The target is a bacterial DUF4160 domain-containing protein.

Target sequence: MPTVLREKGFRFYFYSHEPNEPPHVHVDKGGASAKFWLQTGGVASATGFSAHDLTALHRLVRERRMKLLEAWHDFFGT

Starting antibody Fv, numbered sequentially along each chain: VH: EVQLVQSGAEVKKPGASVKVSCKASGYTLADYFMHWVRQAPGQGLEWIGGILPFFGFTYYRRKFQGRVTMTADTSTSTVYMELSSLRSEDTAVYYCARDMSSEDTDEAGILYWGQGTLVTVSS VL: DVQVTQSPSSLSASVGDRVTITCRSSQSLLDSDGKNALSWYLHKPGKAPQLLIYDASNLESGVPDRFSGSGSGTDFTLTISSLQPEDFATYYCLQSRALPYTFGQGTKVEIK

All structures and changes in binding described here are computed predictions, not experimental observations.

The first step pairs the heavy-chain mutations F33Y and D99S. Phe33, in CDR-H1, rests against the target's helical Ala51, which Asp99 in CDR-H3 only grazes. Predicted affinity is lower, so the starting design remains the parent, the best design so far. The variant cannot be placed on the target with confidence, and neither mutation can be blamed separately.

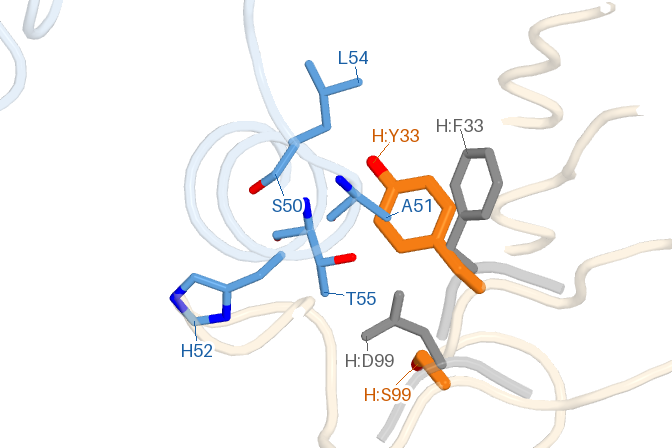
Heavy-chain F33Y and D99S laid onto the parent's pose, with old side chains gray, new ones orange and target residues, including Ala51 and Thr55, blue. These views use one predicted model apiece and draw its polar contacts as dashes; a bond that most other predictions lack is treated as absent in the text.

Light-chain S32T adds a methyl group to a CDR-L1 serine at the fringe of the target's Lys29. The variant ranks about the same and is not kept. Thr32 is just as marginal a contact, so the added group probably has little to engage.

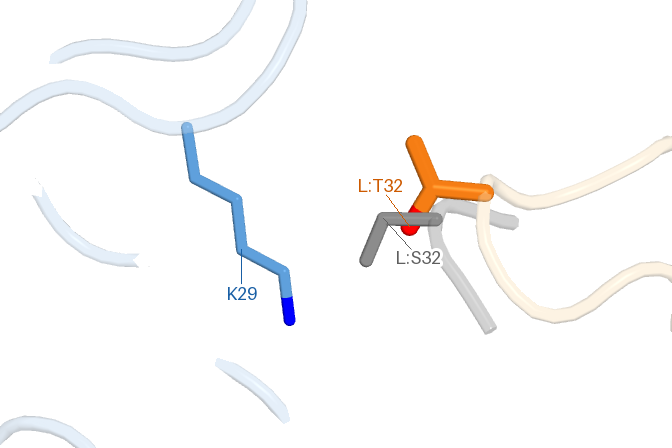
Light-chain S32T beside target Lys29.

Light-chain R97T shortens a CDR-L3 arginine that skims the target loop of Gly48, Phe49 and Ser50. Predicted affinity is essentially unchanged, and Arg97 stays. Threonine skims the same residues, suggesting that the arginine's charge adds little. Elsewhere, light-chain Asp33 gains a salt bridge to target Lys29, while heavy-chain Glu103 leaves target Ala56.

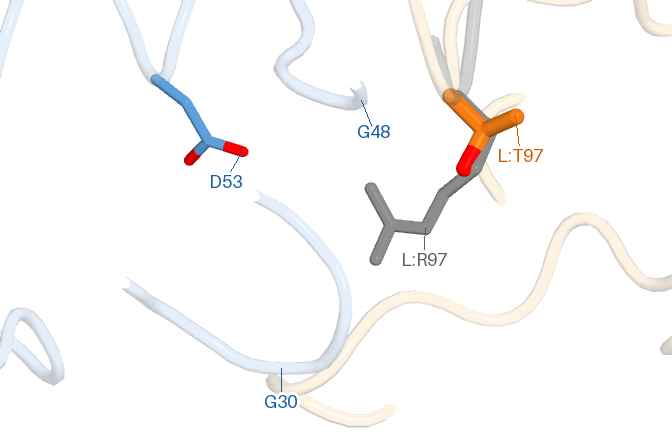
Light-chain R97T with target Gly30, Gly48 and Asp53.

Heavy-chain D31H replaces a CDR-H1 aspartate that hardly reaches the target's Thr55. This variant is predicted to bind better and becomes the parent. His31 lies against His58 and Arg62 on the target helix, with a backbone hydrogen bond to the former and a hydrogen bond to the latter. Heavy-chain Tyr32 and Phe33 engage target Thr55, and light-chain Asp33 pairs with target Lys29, although CDR-H3 gives up some contact with target His52 and Ala56. Closer seating of CDR-H1 on the helix is the likely benefit.

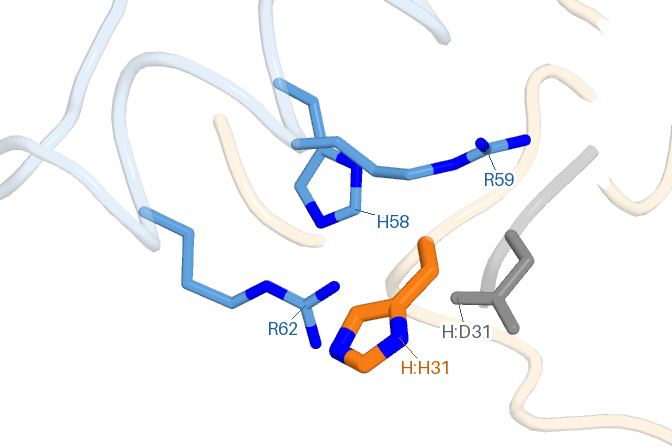
Heavy-chain D31H with target His58, Arg59 and Arg62.

In CDR-H3, heavy-chain D106L puts a hydrophobic side chain in place of an aspartate that, in this parent, only brushes the target's His52. The ranking hardly moves, and the parent is retained. Leu106 packs against His52 and makes a backbone hydrogen bond to it, so added contacts alone do not guarantee a better design.

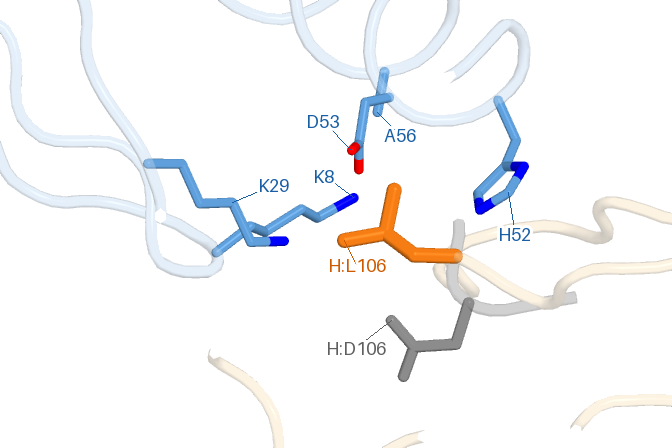
Heavy-chain D106L with target residues including His52, Asp53 and Ala56.

Heavy-chain F33I removes the ring from a residue that covers the target's Ala51 and makes a backbone hydrogen bond to its Thr55. Predicted affinity is far lower, and Phe33 stays. No reliable binding geometry emerges. A plausible reading is that a broad, flat ring fits over the small alanine in a way that a branched aliphatic side chain cannot.

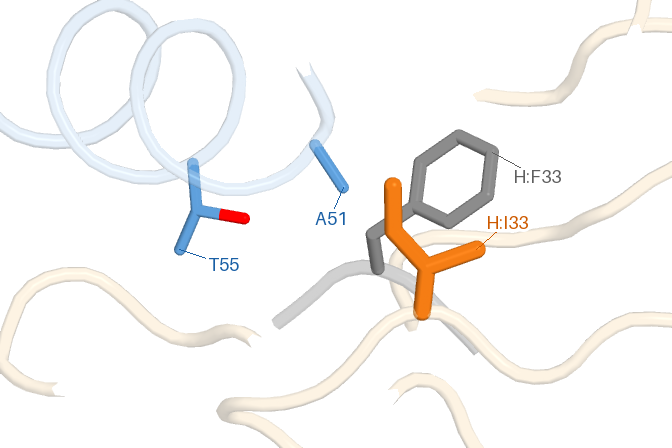
Heavy-chain F33I with target Ala51 and Thr55.

Light-chain D33N neutralizes the CDR-L1 aspartate that forms a salt bridge with Lys29 on a target strand. The variant ranks far worse and is dropped. Asn33 keeps only a glancing contact with the lysine, and heavy-chain Phe33 loses its backbone hydrogen bond to target Thr55, despite some renewed CDR-H3 packing on target His52. Because asparagine is nearly the same size as aspartate, the missing charge is the likeliest cause.

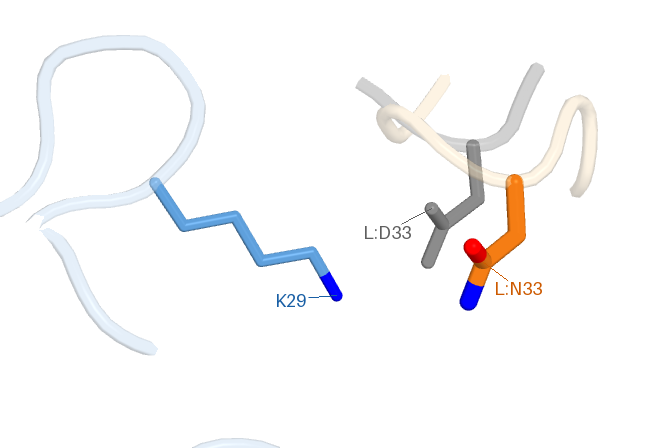
Light-chain D33N beside target Lys29.

The next step combines heavy-chain F55L with light-chain Y101F. Phe55, in CDR-H2, sits among the target's Phe36, Gly41, Gly42, Val43, His58 and Val61. Tyr101, in CDR-L3, lies against target Ser50 and Ala51 and hydrogen bonds to the Ala51 backbone. The pair is predicted to bind far worse, and neither mutation is kept. The modelled complex is too uncertain to read contacts from. Losing the tyrosine hydroxyl could matter, but this step alone cannot separate that from the change at position 55.

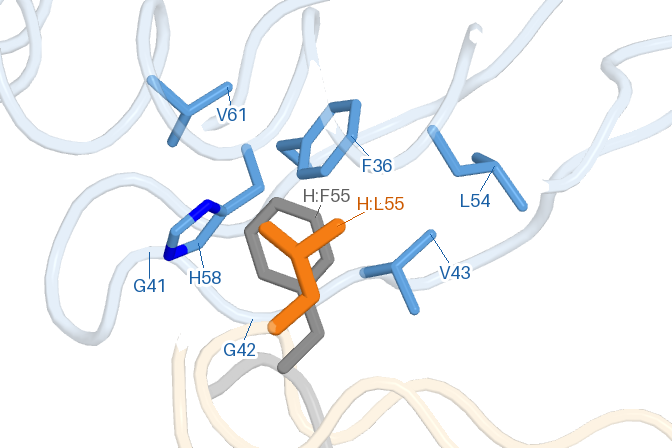
Heavy-chain F55L among target residues including Phe36, Val43 and His58.

Heavy-chain E107I exchanges a CDR-H3 glutamate that has only faint contact with the target's His52. The result ranks worse, leaving Glu107 in place. Ile107 is equally peripheral, and heavy-chain His31 even gains a hydrogen bond to target His58. The contacts do not explain the loss.

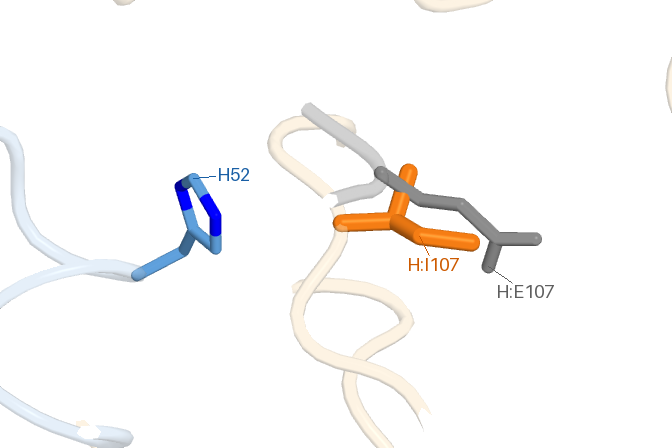
Heavy-chain E107I near target His52.

Heavy-chain F33V puts a small branched residue where phenylalanine meets the target's Ala51 and Thr55. Predicted affinity is much lower, and the parent stands. As with isoleucine, there is no trustworthy placement on the target. Both results suggest that hydrophobicity is insufficient here without the ring's size and shape. Tyrosine, tried only alongside D99S, remains unresolved.

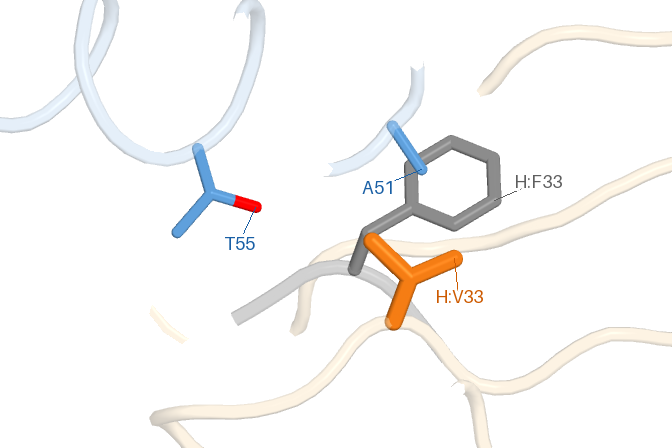
Heavy-chain F33V with target Ala51 and Thr55.

Heavy-chain F55I changes the phenylalanine lodged between the target's Phe36, its Gly41 to Val43 loop and its helical His58 and Val61. The variant is predicted to bind far better and becomes the parent, carrying His31 with it. Ile55 still packs against Phe36, Gly42, Val43 and His58, and its backbone now hydrogen bonds to that of Val43. The smaller side chain probably lets the main chains meet while keeping the hydrophobic site occupied. This appears to outweigh contacts lost between CDR-H1 and target Thr55, and between light-chain Ala98 and target Gly48.

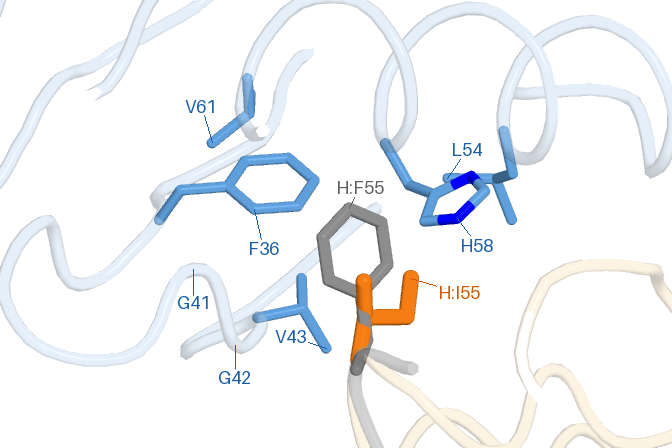
Heavy-chain F55I among target residues including Phe36, Gly42, Val43 and His58.

Heavy-chain I55L moves the branch point of the side chain now touching target Phe36, Gly42, Val43 and His58. It ranks worse, so Ile55 is retained. Leucine preserves the backbone bond to Val43 but trades Gly42 for target Leu54, and CDR-H3 contacts with target Arg59 rearrange. Shape therefore seems to matter beyond that bond. This variant also differs from the earlier F55L and Y101F variant only in keeping light-chain Tyr101, and it has a defined pose, which implicates the missing hydroxyl in that earlier loss.

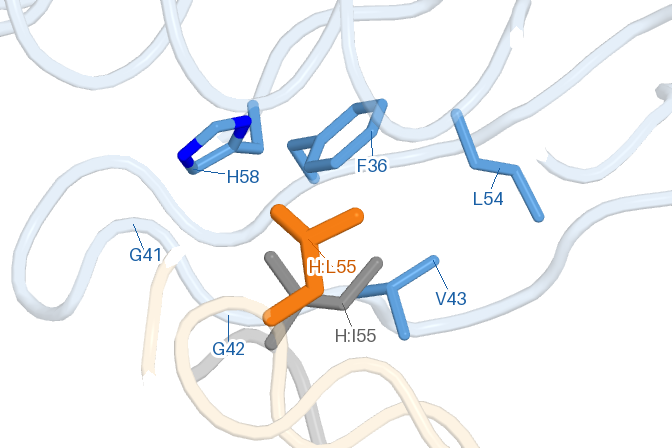
Heavy-chain I55L among target residues including Gly42, Val43 and Leu54.

Light-chain R97W introduces a bulky aromatic group where arginine lightly touches the target's Gly30 and Ser50. Predicted affinity is lower, and the mutation is discarded. Trp97 does no more than graze Ser50. Since threonine is tolerated, the rigid indole may be awkward to accommodate, though the contacts show no clear cause.

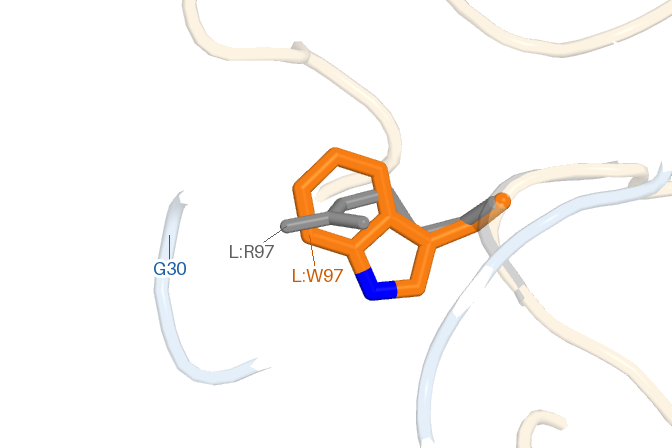
Light-chain R97W near target Gly30.

Heavy-chain H31D and F54A together restore the starting aspartate and trim a CDR-H2 ring. His31 and Phe54 both lean on the target's His58 and Arg62, and His31 also hydrogen bonds to His58. The combination ranks better and becomes the parent. Asp31 keeps the packing and hydrogen bond with His58 and forms a salt bridge with Arg62, while Ala54 touches only His58. Removing the ring may free Arg62 to pair with the carboxylate, which would fit aspartate's poorer showing when Phe54 and Phe55 are present. Neither mutation is tested alone on this parent, so the gain belongs to the pair.

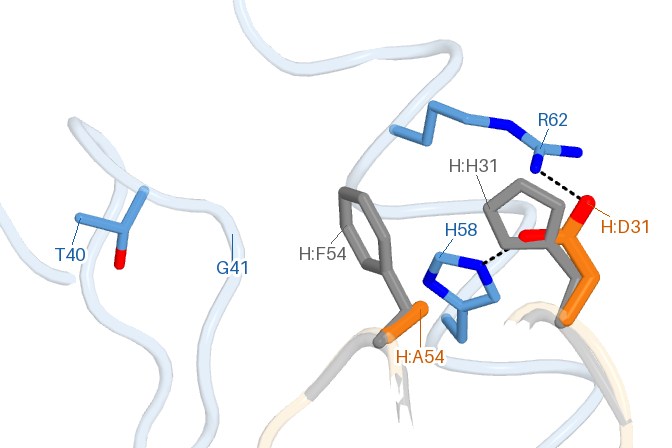
Heavy-chain H31D and F54A with target Thr40, Gly41, His58 and Arg62.

Heavy-chain I55Q places a polar amide where isoleucine contacts target Phe36, Gly42, Val43 and His58. The variant is predicted to bind far worse and is not kept. Gln55 hydrogen bonds to His58 and still touches Gly42, but loses Phe36 and Val43, including the backbone bond. Heavy-chain Asp31 also disengages from His58. The new polar contact is apparently a poor substitute for hydrophobic packing and main-chain pairing.

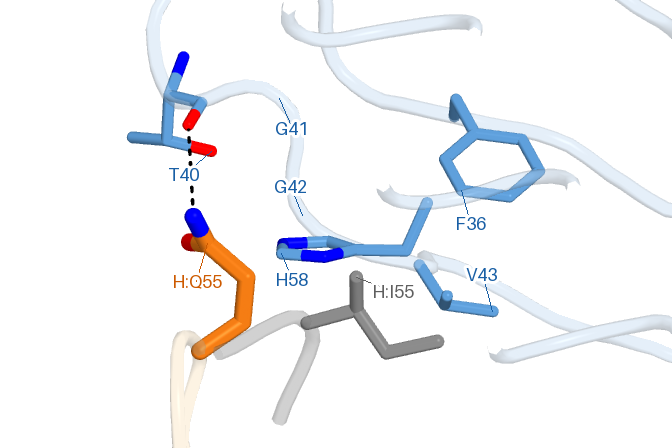
Heavy-chain I55Q among target residues including Phe36, Gly42, Val43 and His58.

The best design overall carries heavy-chain F54A and F55I, with position 31 back at aspartate, and ranks far better than the start. Its interface is modelled with confidence.

Final sequence: VH: EVQLVQSGAEVKKPGASVKVSCKASGYTLADYFMHWVRQAPGQGLEWIGGILPAIGFTYYRRKFQGRVTMTADTSTSTVYMELSSLRSEDTAVYYCARDMSSEDTDEAGILYWGQGTLVTVSS VL: DVQVTQSPSSLSASVGDRVTITCRSSQSLLDSDGKNALSWYLHKPGKAPQLLIYDASNLESGVPDRFSGSGSGTDFTLTISSLQPEDFATYYCLQSRALPYTFGQGTKVEIK

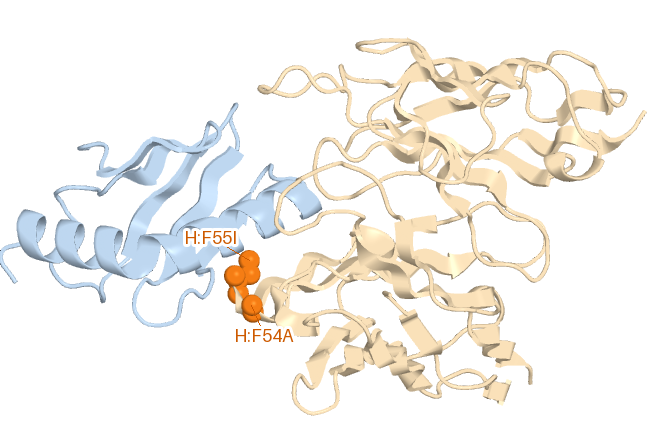
The final complex, with the target pale blue, the binder pale orange and the changed heavy-chain side chains Ala54 and Ile55 as orange spheres.

Against this target, the predictions favor a compact hydrophobic residue at heavy-chain position 55 that packs against target Phe36 and Val43 and permits backbone pairing with Val43. Isoleucine ranks above leucine, and far above phenylalanine or glutamine. Along the target helix, they favor heavy-chain Phe33 over Ala51, and heavy-chain Asp31 together with Ala54 facing His58 and Arg62. Light-chain Asp33 supplies a negative charge for target Lys29, and light-chain Tyr101 a hydroxyl for the target's Ala51 backbone. Heavy-chain Leu52 and Phe57 on target Leu54, and the backbone bond from light-chain Leu99 to target Phe49, also belong to the modelled interface but are untested.

The predictions argue against small branched residues at heavy-chain 33, a polar amide at heavy-chain 55, neutralizing light-chain Asp33 and removing the hydroxyl of light-chain Tyr101. At the margins, the mutations tried at light-chain 32 and 97 and heavy-chain 106 and 107 bring no predicted gain, and tryptophan at light-chain 97 and isoleucine at heavy-chain 107 are best avoided.